The target is a cAMP phosphodiesterase from Synechococcales, possibly a single domain of it: MRWFGWVVAAPMALGLSSAVQAQQAQKEPATDQQLFLYQGMGANVTCNLVLQGVPFTKAFPAAVNMVSGAIAFGHDSTIIQSGKPVKLDPQQLQNGAAIGIAGSVSNSCGKEFKGADKTEIDKLTAQIKQSIQAAPKP

The starting binder is a 116-residue nanobody: EVQLVESGGGLVQAGGSLRLFCAASGFTISGAYIAWLRQAPGKRREWVALIDNTGWTLYADSVKDRFTISRDNAKNTVSLQMNSLKPEDTAIYFCARWSPVGENLWGQGTQVTVSS

Computed backbone of the complex, before any changes:
């Protein structure tokens, strides 16, 4: 007696895959939570690279490029600022990513930096101070 | 409308303490970089303190260990605790929101006067 093969083709559709595709197609502005996440990822990468012996001067720009790239390609270079979408140019993306990552590194692994790495994080901190003081007033 | 409003300024004797408040409306401070700056008459504006979106703080050398910046996200405020005040701390104090686009937001300022 032969079995008549019936194959129940179980739907292999992954609903999560479809939801991710739809969100990527619409490209929403980056939220504060997403910017906070990207900044933390950039700091984590910087810290792990410096721990592995990569100079801060090499690790930090790579992390800045990663974060700015995530915003550029994932959010059409657009963030939420003061409740409104703002499109950023490449330099603004770099500056925002750099400041955010530098703050997170300084609060974490940057406390343990020595030698050239300490000199570079201190110099970056001084540049951030100068940028704030030079900010135009209304 | 988006604005910052400073409060808590006043007259205090040297060695005294004062707490300034910066209230934000029209946006949330939880993702923002907030700074305090000050300007004495006839002098250029100088930054005093910064708090970033992660709680990282940065101080001018002249106020380090005397001033403390903090944020209260639930109240949408930033504060500046000023201890061991000196006559040279006399200035108009501004809170400001920094932005990567160079579009900063400033409060109107609050006067702090430290008498000898």
């Amino acid at each position: 007696m032969r079995w008549f093969g019936w194959v129940v083709a179980a739907p292999m559709a992954l609903g999560l895959s479809s939801a991710v595709q739809a969100q990527q197609a619409q490209k929403e502005p980056a939220t504060d939570q997403q910017l906070f996440l990207y900044q933390g990822m950039g700091a984590n990468v910087t810290c792990n690279l410096v721990l592995q012996g990569v100079p801060f001067t090499k690790a930090f720009p790579a992390a800045v490029n990663m974060v700015s790239g995530a915003i550029a390609f994932g959010h059409d270079s657009t963030i939420i600022q003061s409740g409104k979408p703002v499109k950023l140019d490449p330099q603004q993306l770099q500056n925002g990513a750099a400041i955010g990552i530098a703050g997170s590194v300084s609060n974490s692994c940057g406390k343990e930096f020595k030698g050239a790495d300490k000199t570079e994080i201190d110099k970056l901190t001084a540049q951030i101070k100068q940028s704030i003081q030079a900010a135009p007033k209304p | 409308e988006v604005q910052l409003v400073e409060s808590g300024g006043g007259l205090v004797q040297a060695g005294g303490s004062l707490r300034l408040f910066c209230a934000a409306s029209g946006f949330t401070i939880s993702g923002a970089y907030i700074a305090w700056l000050r300007q004495a008459p006839g002098k250029r504006r100088e930054w005093v303190a910064l708090i970033d979106n992660t709680g990282w703080t940065l101080y001018a050398d002249s106020v380090k260990d005397r001033f403390t910046i903090s944020r209260d996200n639930a109240k949408n405020t930033v504060s500046l605790q000023m201890n061991s005040l000196k006559p040279e701390d006399t200035a108009i104090y501004f809170c400001a929101r920094w932005s990567p686009v160079g579009e900063n937001l400033w409060g109107q300022g609050t006067q702090v006067t430290v008498s000898s």

The site is mostly helical, including target F36, I99, G103, N107, I128 and I132. Beside these lie strand residues I79 and Q81 and loop residues S82, L88 and A135 to P138. All structures here come from models, and the effects on binding are predictions drawn from them, not measurements. Numbering runs sequentially along each chain, with no antibody scheme. Each mutant is made from, and compared with, the best design so far, called the working design.

## Mutant W98F

What does W98F do in CDR3? The mutant is expected to be a weaker binder. Binder W98 packs against target I99 and I132, and the smaller ring may cover them less well, though the mutant has no reliable pose to confirm this.

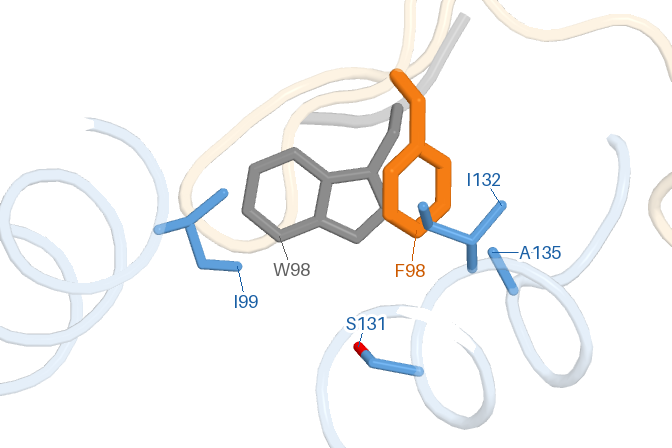
W98F near target I99, S131, I132 and A135, with the old side chain gray, the new one orange and target residues blue. Dashes in these pictures mark polar contacts in a single prediction; the text follows the consensus of the predictions, so the two can differ.

## Mutant V101Q

How does V101Q, also in CDR3, fare? It is expected to make a weaker binder. The valine rests on target L88 and Q92, a spot that may suit a compact nonpolar group better than an amide. Where the glutamine would sit is uncertain.

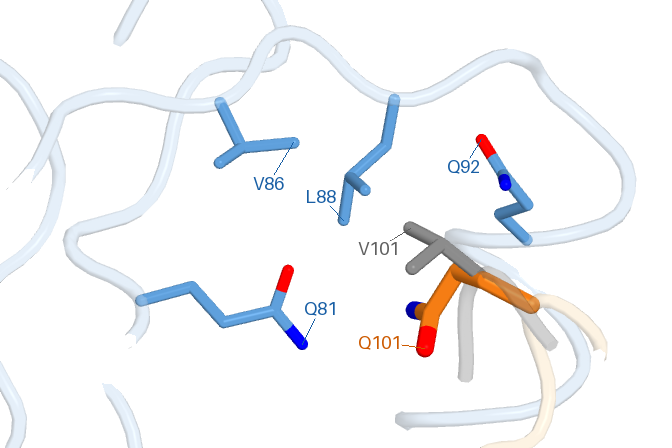
V101Q with target Q81, V86, L88 and Q92.

## Mutant S99N

What follows from S99N in the same loop? A weaker binder is expected. Binder S99 hydrogen-bonds to target Q81. Asparagine can form such bonds too but may be too bulky here; the model settles on no dependable arrangement.

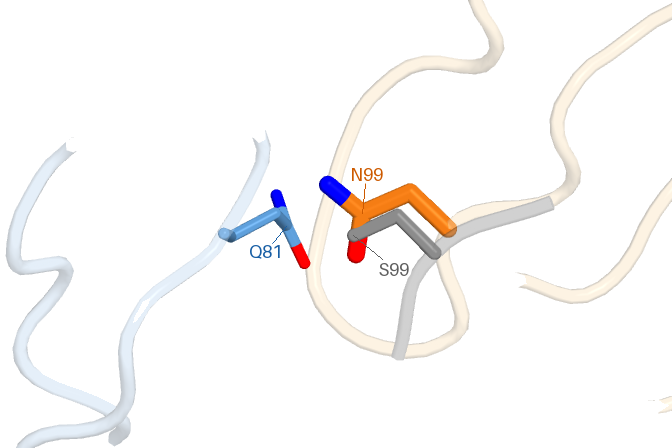
S99N, overlaid on the earlier design's pose, beside target Q81.

## Mutant N104L

How does N104L, late in CDR3, compare? This mutant is expected to be a weaker binder. Binder N104 only grazes target A135 and P136, and the leucine version cannot be placed with confidence, so the contacts leave the loss unexplained.

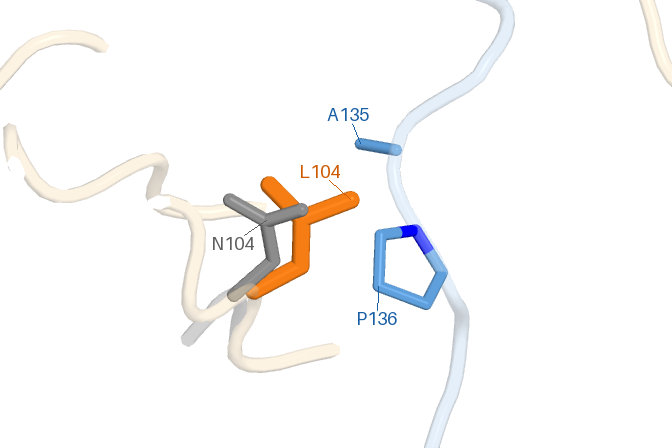
N104L, overlaid on the earlier design's pose, near target A135 and P136.

## Mutant V101K

What happens with V101K? The expectation is a weaker binder, with an uncertain pose. Like glutamine, lysine replaces the valine against target L88 and Q92 with a long, polar-tipped chain, suggesting that this spot prefers something short and nonpolar.

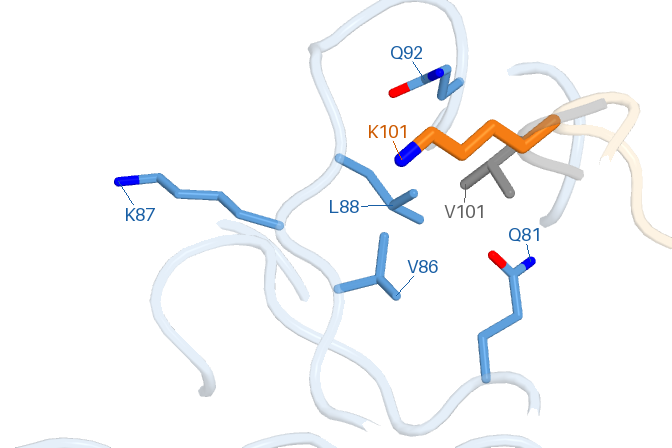
V101K with target Q81, V86, K87, L88 and Q92.

## Mutant F27K

What is the effect of F27K in CDR1? It is expected to give a weaker binder. Binder F27 merely brushes target S82, and no trustworthy pose emerges for lysine. An aromatic ring here often supports CDR1 itself, which could account for the loss.

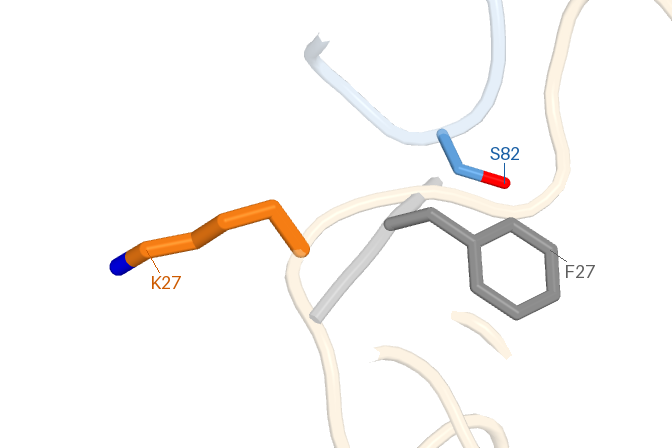
F27K near target S82.

## Mutant N104I

Where does N104I leave the design? It is expected to be a weaker binder, again without a clear pose. Since the asparagine hardly meets target A135 and P136, both hydrophobic replacements may be disturbing the loop's shape or its exposure to water.

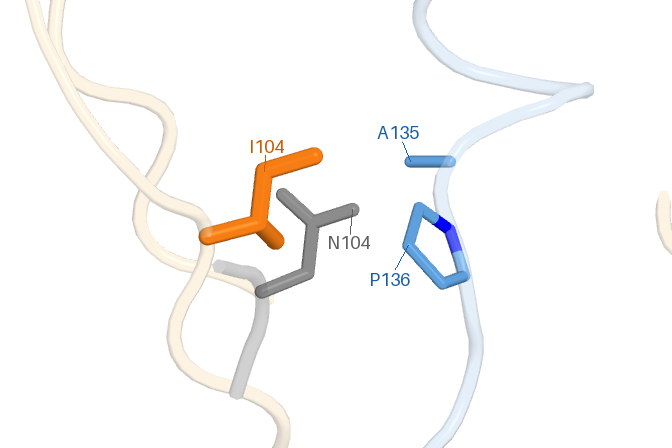
N104I near target A135 and P136.

## Mutant G102S

What does G102S bring to CDR3? A weaker binder is the expected result. The glycine makes only glancing contact with target P136, and the serine mutant's placement is doubtful, so the contacts offer no reason. None of the substitutions so far is kept.

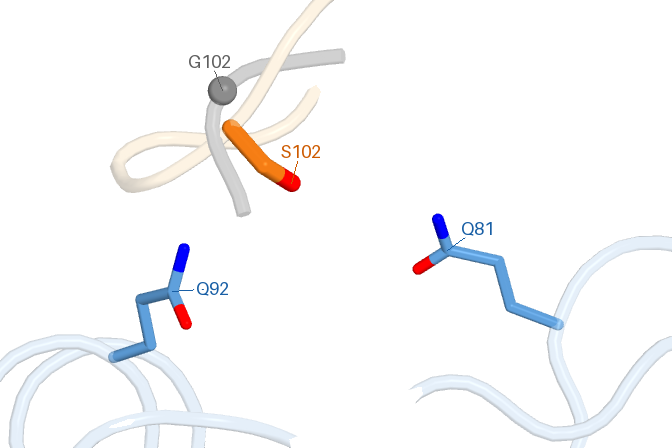
G102S, overlaid on the earlier design's pose, with target Q81 and Q92.

## Mutant S30F

How does S30F in CDR1 fare? The mutant is expected to be a much stronger binder and becomes the working design. Serine has no steady target contact, whereas phenylalanine packs against target D32, Q33 and F36. Covering this helical patch, with its aromatic partner, probably supplies the gain.

Elsewhere, binder N53 replaces T54 against target F36, binder W47 gains a backbone hydrogen bond to target Q133, and binder L58 loses contact with target T125.

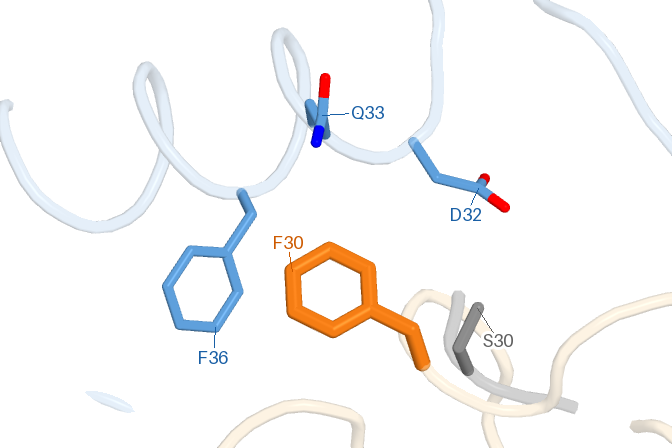
S30F with target D32, Q33 and F36.

## Mutant S99L

What comes of S99L? It is expected to produce a much weaker binder, for which no pose is convincing. Leucine cannot make the serine's hydrogen bond to target Q81. Because polar asparagine also loses ground, size probably matters here as well.

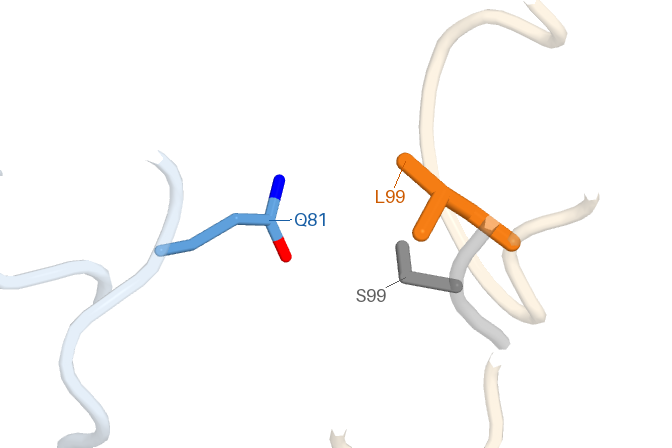
S99L beside target Q81.

## Mutant F30Y

What does F30Y do to the working design? The mutant is expected to be a weaker binder, so F30 stays. The ring leaves target D32, Q33 and F36 to pack among target L35, I71, I79, L88, L93, G96 and A97, hydrogen-bonding to the backbone of L93 and A97. Binder Y33 also picks up target I128. This suggests a shifted pose, whose new contacts apparently do not repay the move.

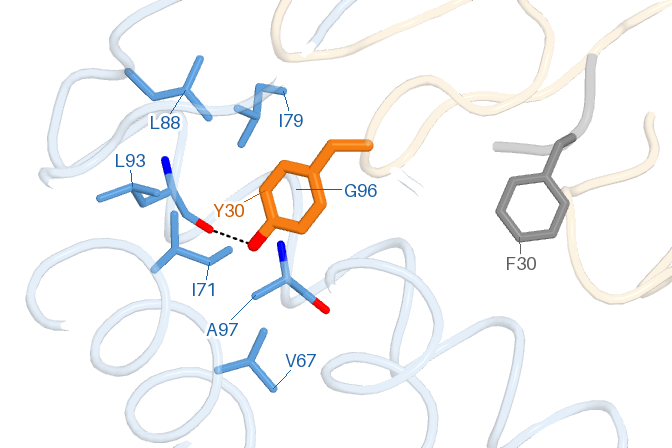
F30Y, with the old binder overlaid on the new pose, among target V67, I71, I79, L88, L93, G96 and A97.

## Mutant T54S

What is the effect of T54S in CDR2? A stronger binder is expected, and S54 is carried forward. In the working design, threonine hydrogen-bonds to target N107 through both backbone and side chain. Serine keeps only the backbone bond, while binder E103 gains a backbone hydrogen bond to target Q81. Dropping the methyl group may let the binder settle better, though the local contacts do not explain the gain.

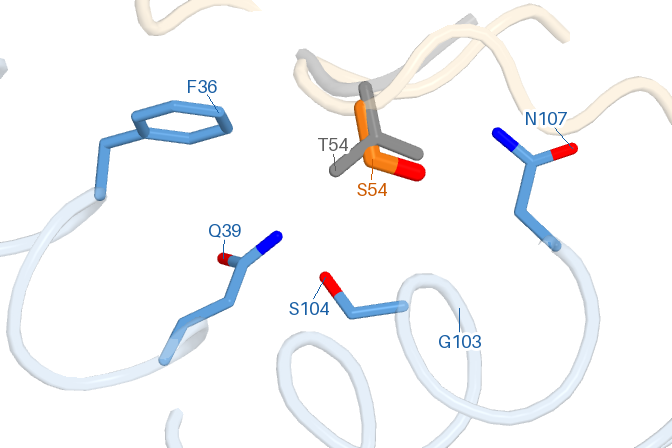
T54S with target F36, Q39, G103, S104 and N107.

## Mutant G102Y

How does G102Y compare? It is expected to be a stronger binder and joins S30F and T54S in the working design. Glycine now only skims target Q81, while tyrosine packs against target I79, Q81 and L88. That coverage seems to outweigh losing the hydrogen bonds from binder S99 and E103 to target Q81, and binder V101's contact with target L88. Given the serine result, the benefit probably requires a large side chain.

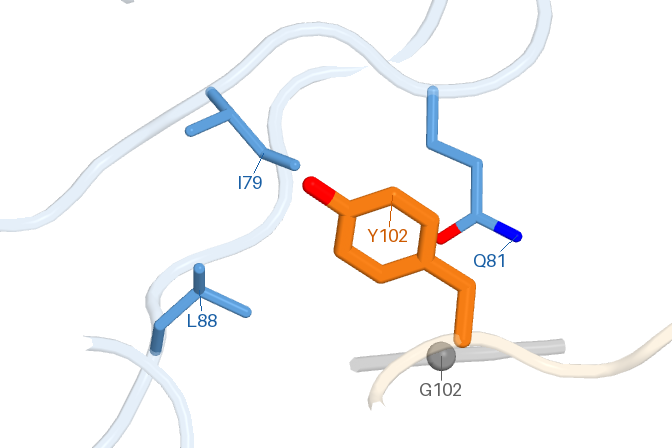
G102Y with target I79, Q81 and L88.

## Mutant Y102L

What happens with Y102L? The mutant is expected to bind about as strongly, and Y102 is retained. Leucine keeps the packing on target Q81 but not on I79 or L88, while binder R97 gains packing on Q81, perhaps compensating. Bulk seems to matter more here than an aromatic ring.

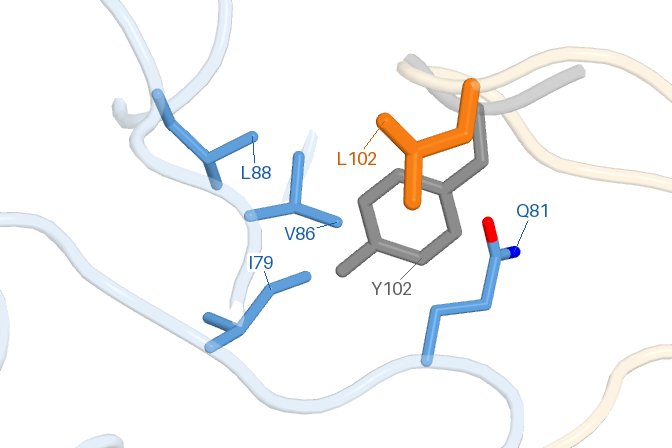
Y102L with target I79, Q81, V86 and L88.

## Mutant W56Y

What does W56Y change in CDR2? The expected result is a much weaker binder, so W56 stays. Tryptophan spans target G103, S106, N107, T125 and I128, but tyrosine no longer reaches T125 or I128. The broader ring is probably needed to bridge these helices. Binder F30 also moves from target D32, Q33 and F36 to L35 and I71, and binder T28 hydrogen-bonds to target D32.

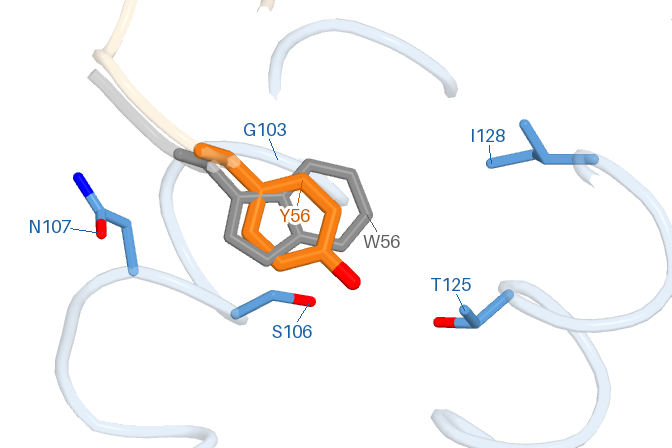
W56Y with target G103, S106, N107, T125 and I128.

## Mutant L58D

How does L58D, also in CDR2, fare? Expected binding strength is about unchanged, and L58 remains. Leucine's packing on target T125 and K129 gives way to a salt bridge with K129, apparently an even trade. Binder F30 again leaves its patch, this time for target L35, I71 and L88, so such a move need not be costly by itself.

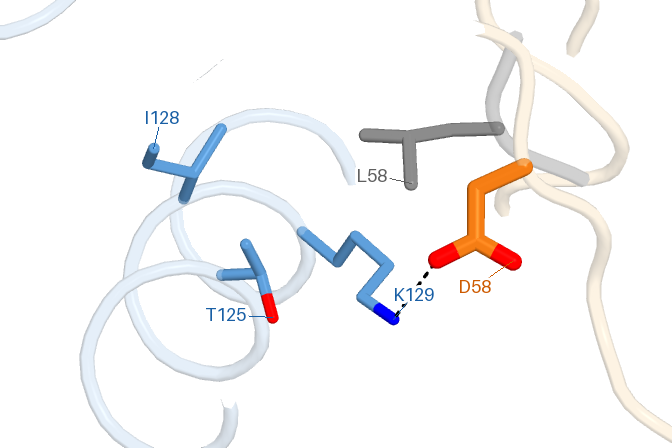
L58D with target T125, I128 and K129.

## Mutant F30Y with S54 and Y102

What does F30Y do now that S54 and Y102 are present? It is expected to be an equally strong binder, or nearly so, and F30 is kept. Tyrosine stays on target D32 and Q33, although it loses F36. The same substitution fared worse earlier, so its effect seems to depend on the rest of the binder.

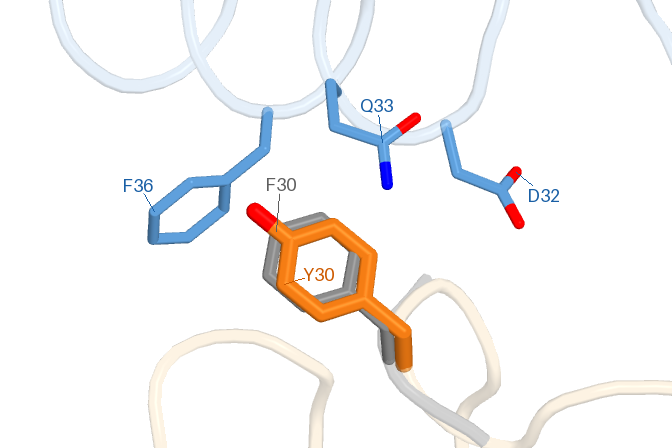
F30Y with target D32, Q33 and F36.

## What the predictions favor

The best design carries S30F, T54S and G102Y. It has a confidently modelled interface and is expected to be a much stronger binder than the starting nanobody.

Its sequence is: EVQLVESGGGLVQAGGSLRLFCAASGFTIFGAYIAWLRQAPGKRREWVALIDNSGWTLYADSVKDRFTISRDNAKNTVSLQMNSLKPEDTAIYFCARWSPVYENLWGQGTQVTVSS

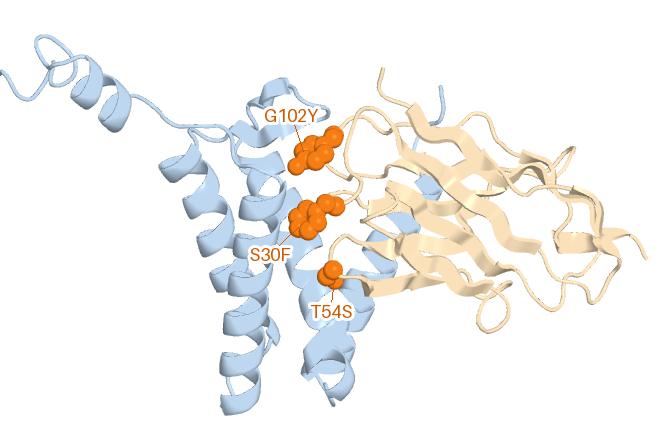
The whole final complex, with the target pale blue, the binder pale orange and side chains that differ from the start as orange spheres.

The predictions favor broad side chains at key binder positions: tryptophan at 56 reaching from target G103 to I128, tryptophan at 98 over target I99 and I132, and an aromatic ring at 30, most consistently phenylalanine, by target D32, Q33 and F36. Position 102 does well with tyrosine or leucine against target Q81. Binder framework residues W47 and W106 add packing around target I132 and P136, though neither was varied.

Smaller residues are favored at other binder positions: serine at 54 and 99, and valine at 101. Position 58 accepts either packing or a salt bridge with target K129. The changes to avoid are smaller rings at 56 or 98, larger side chains at 99, long polar ones at 101, serine at 102, leucine or isoleucine at 104, and lysine at 27.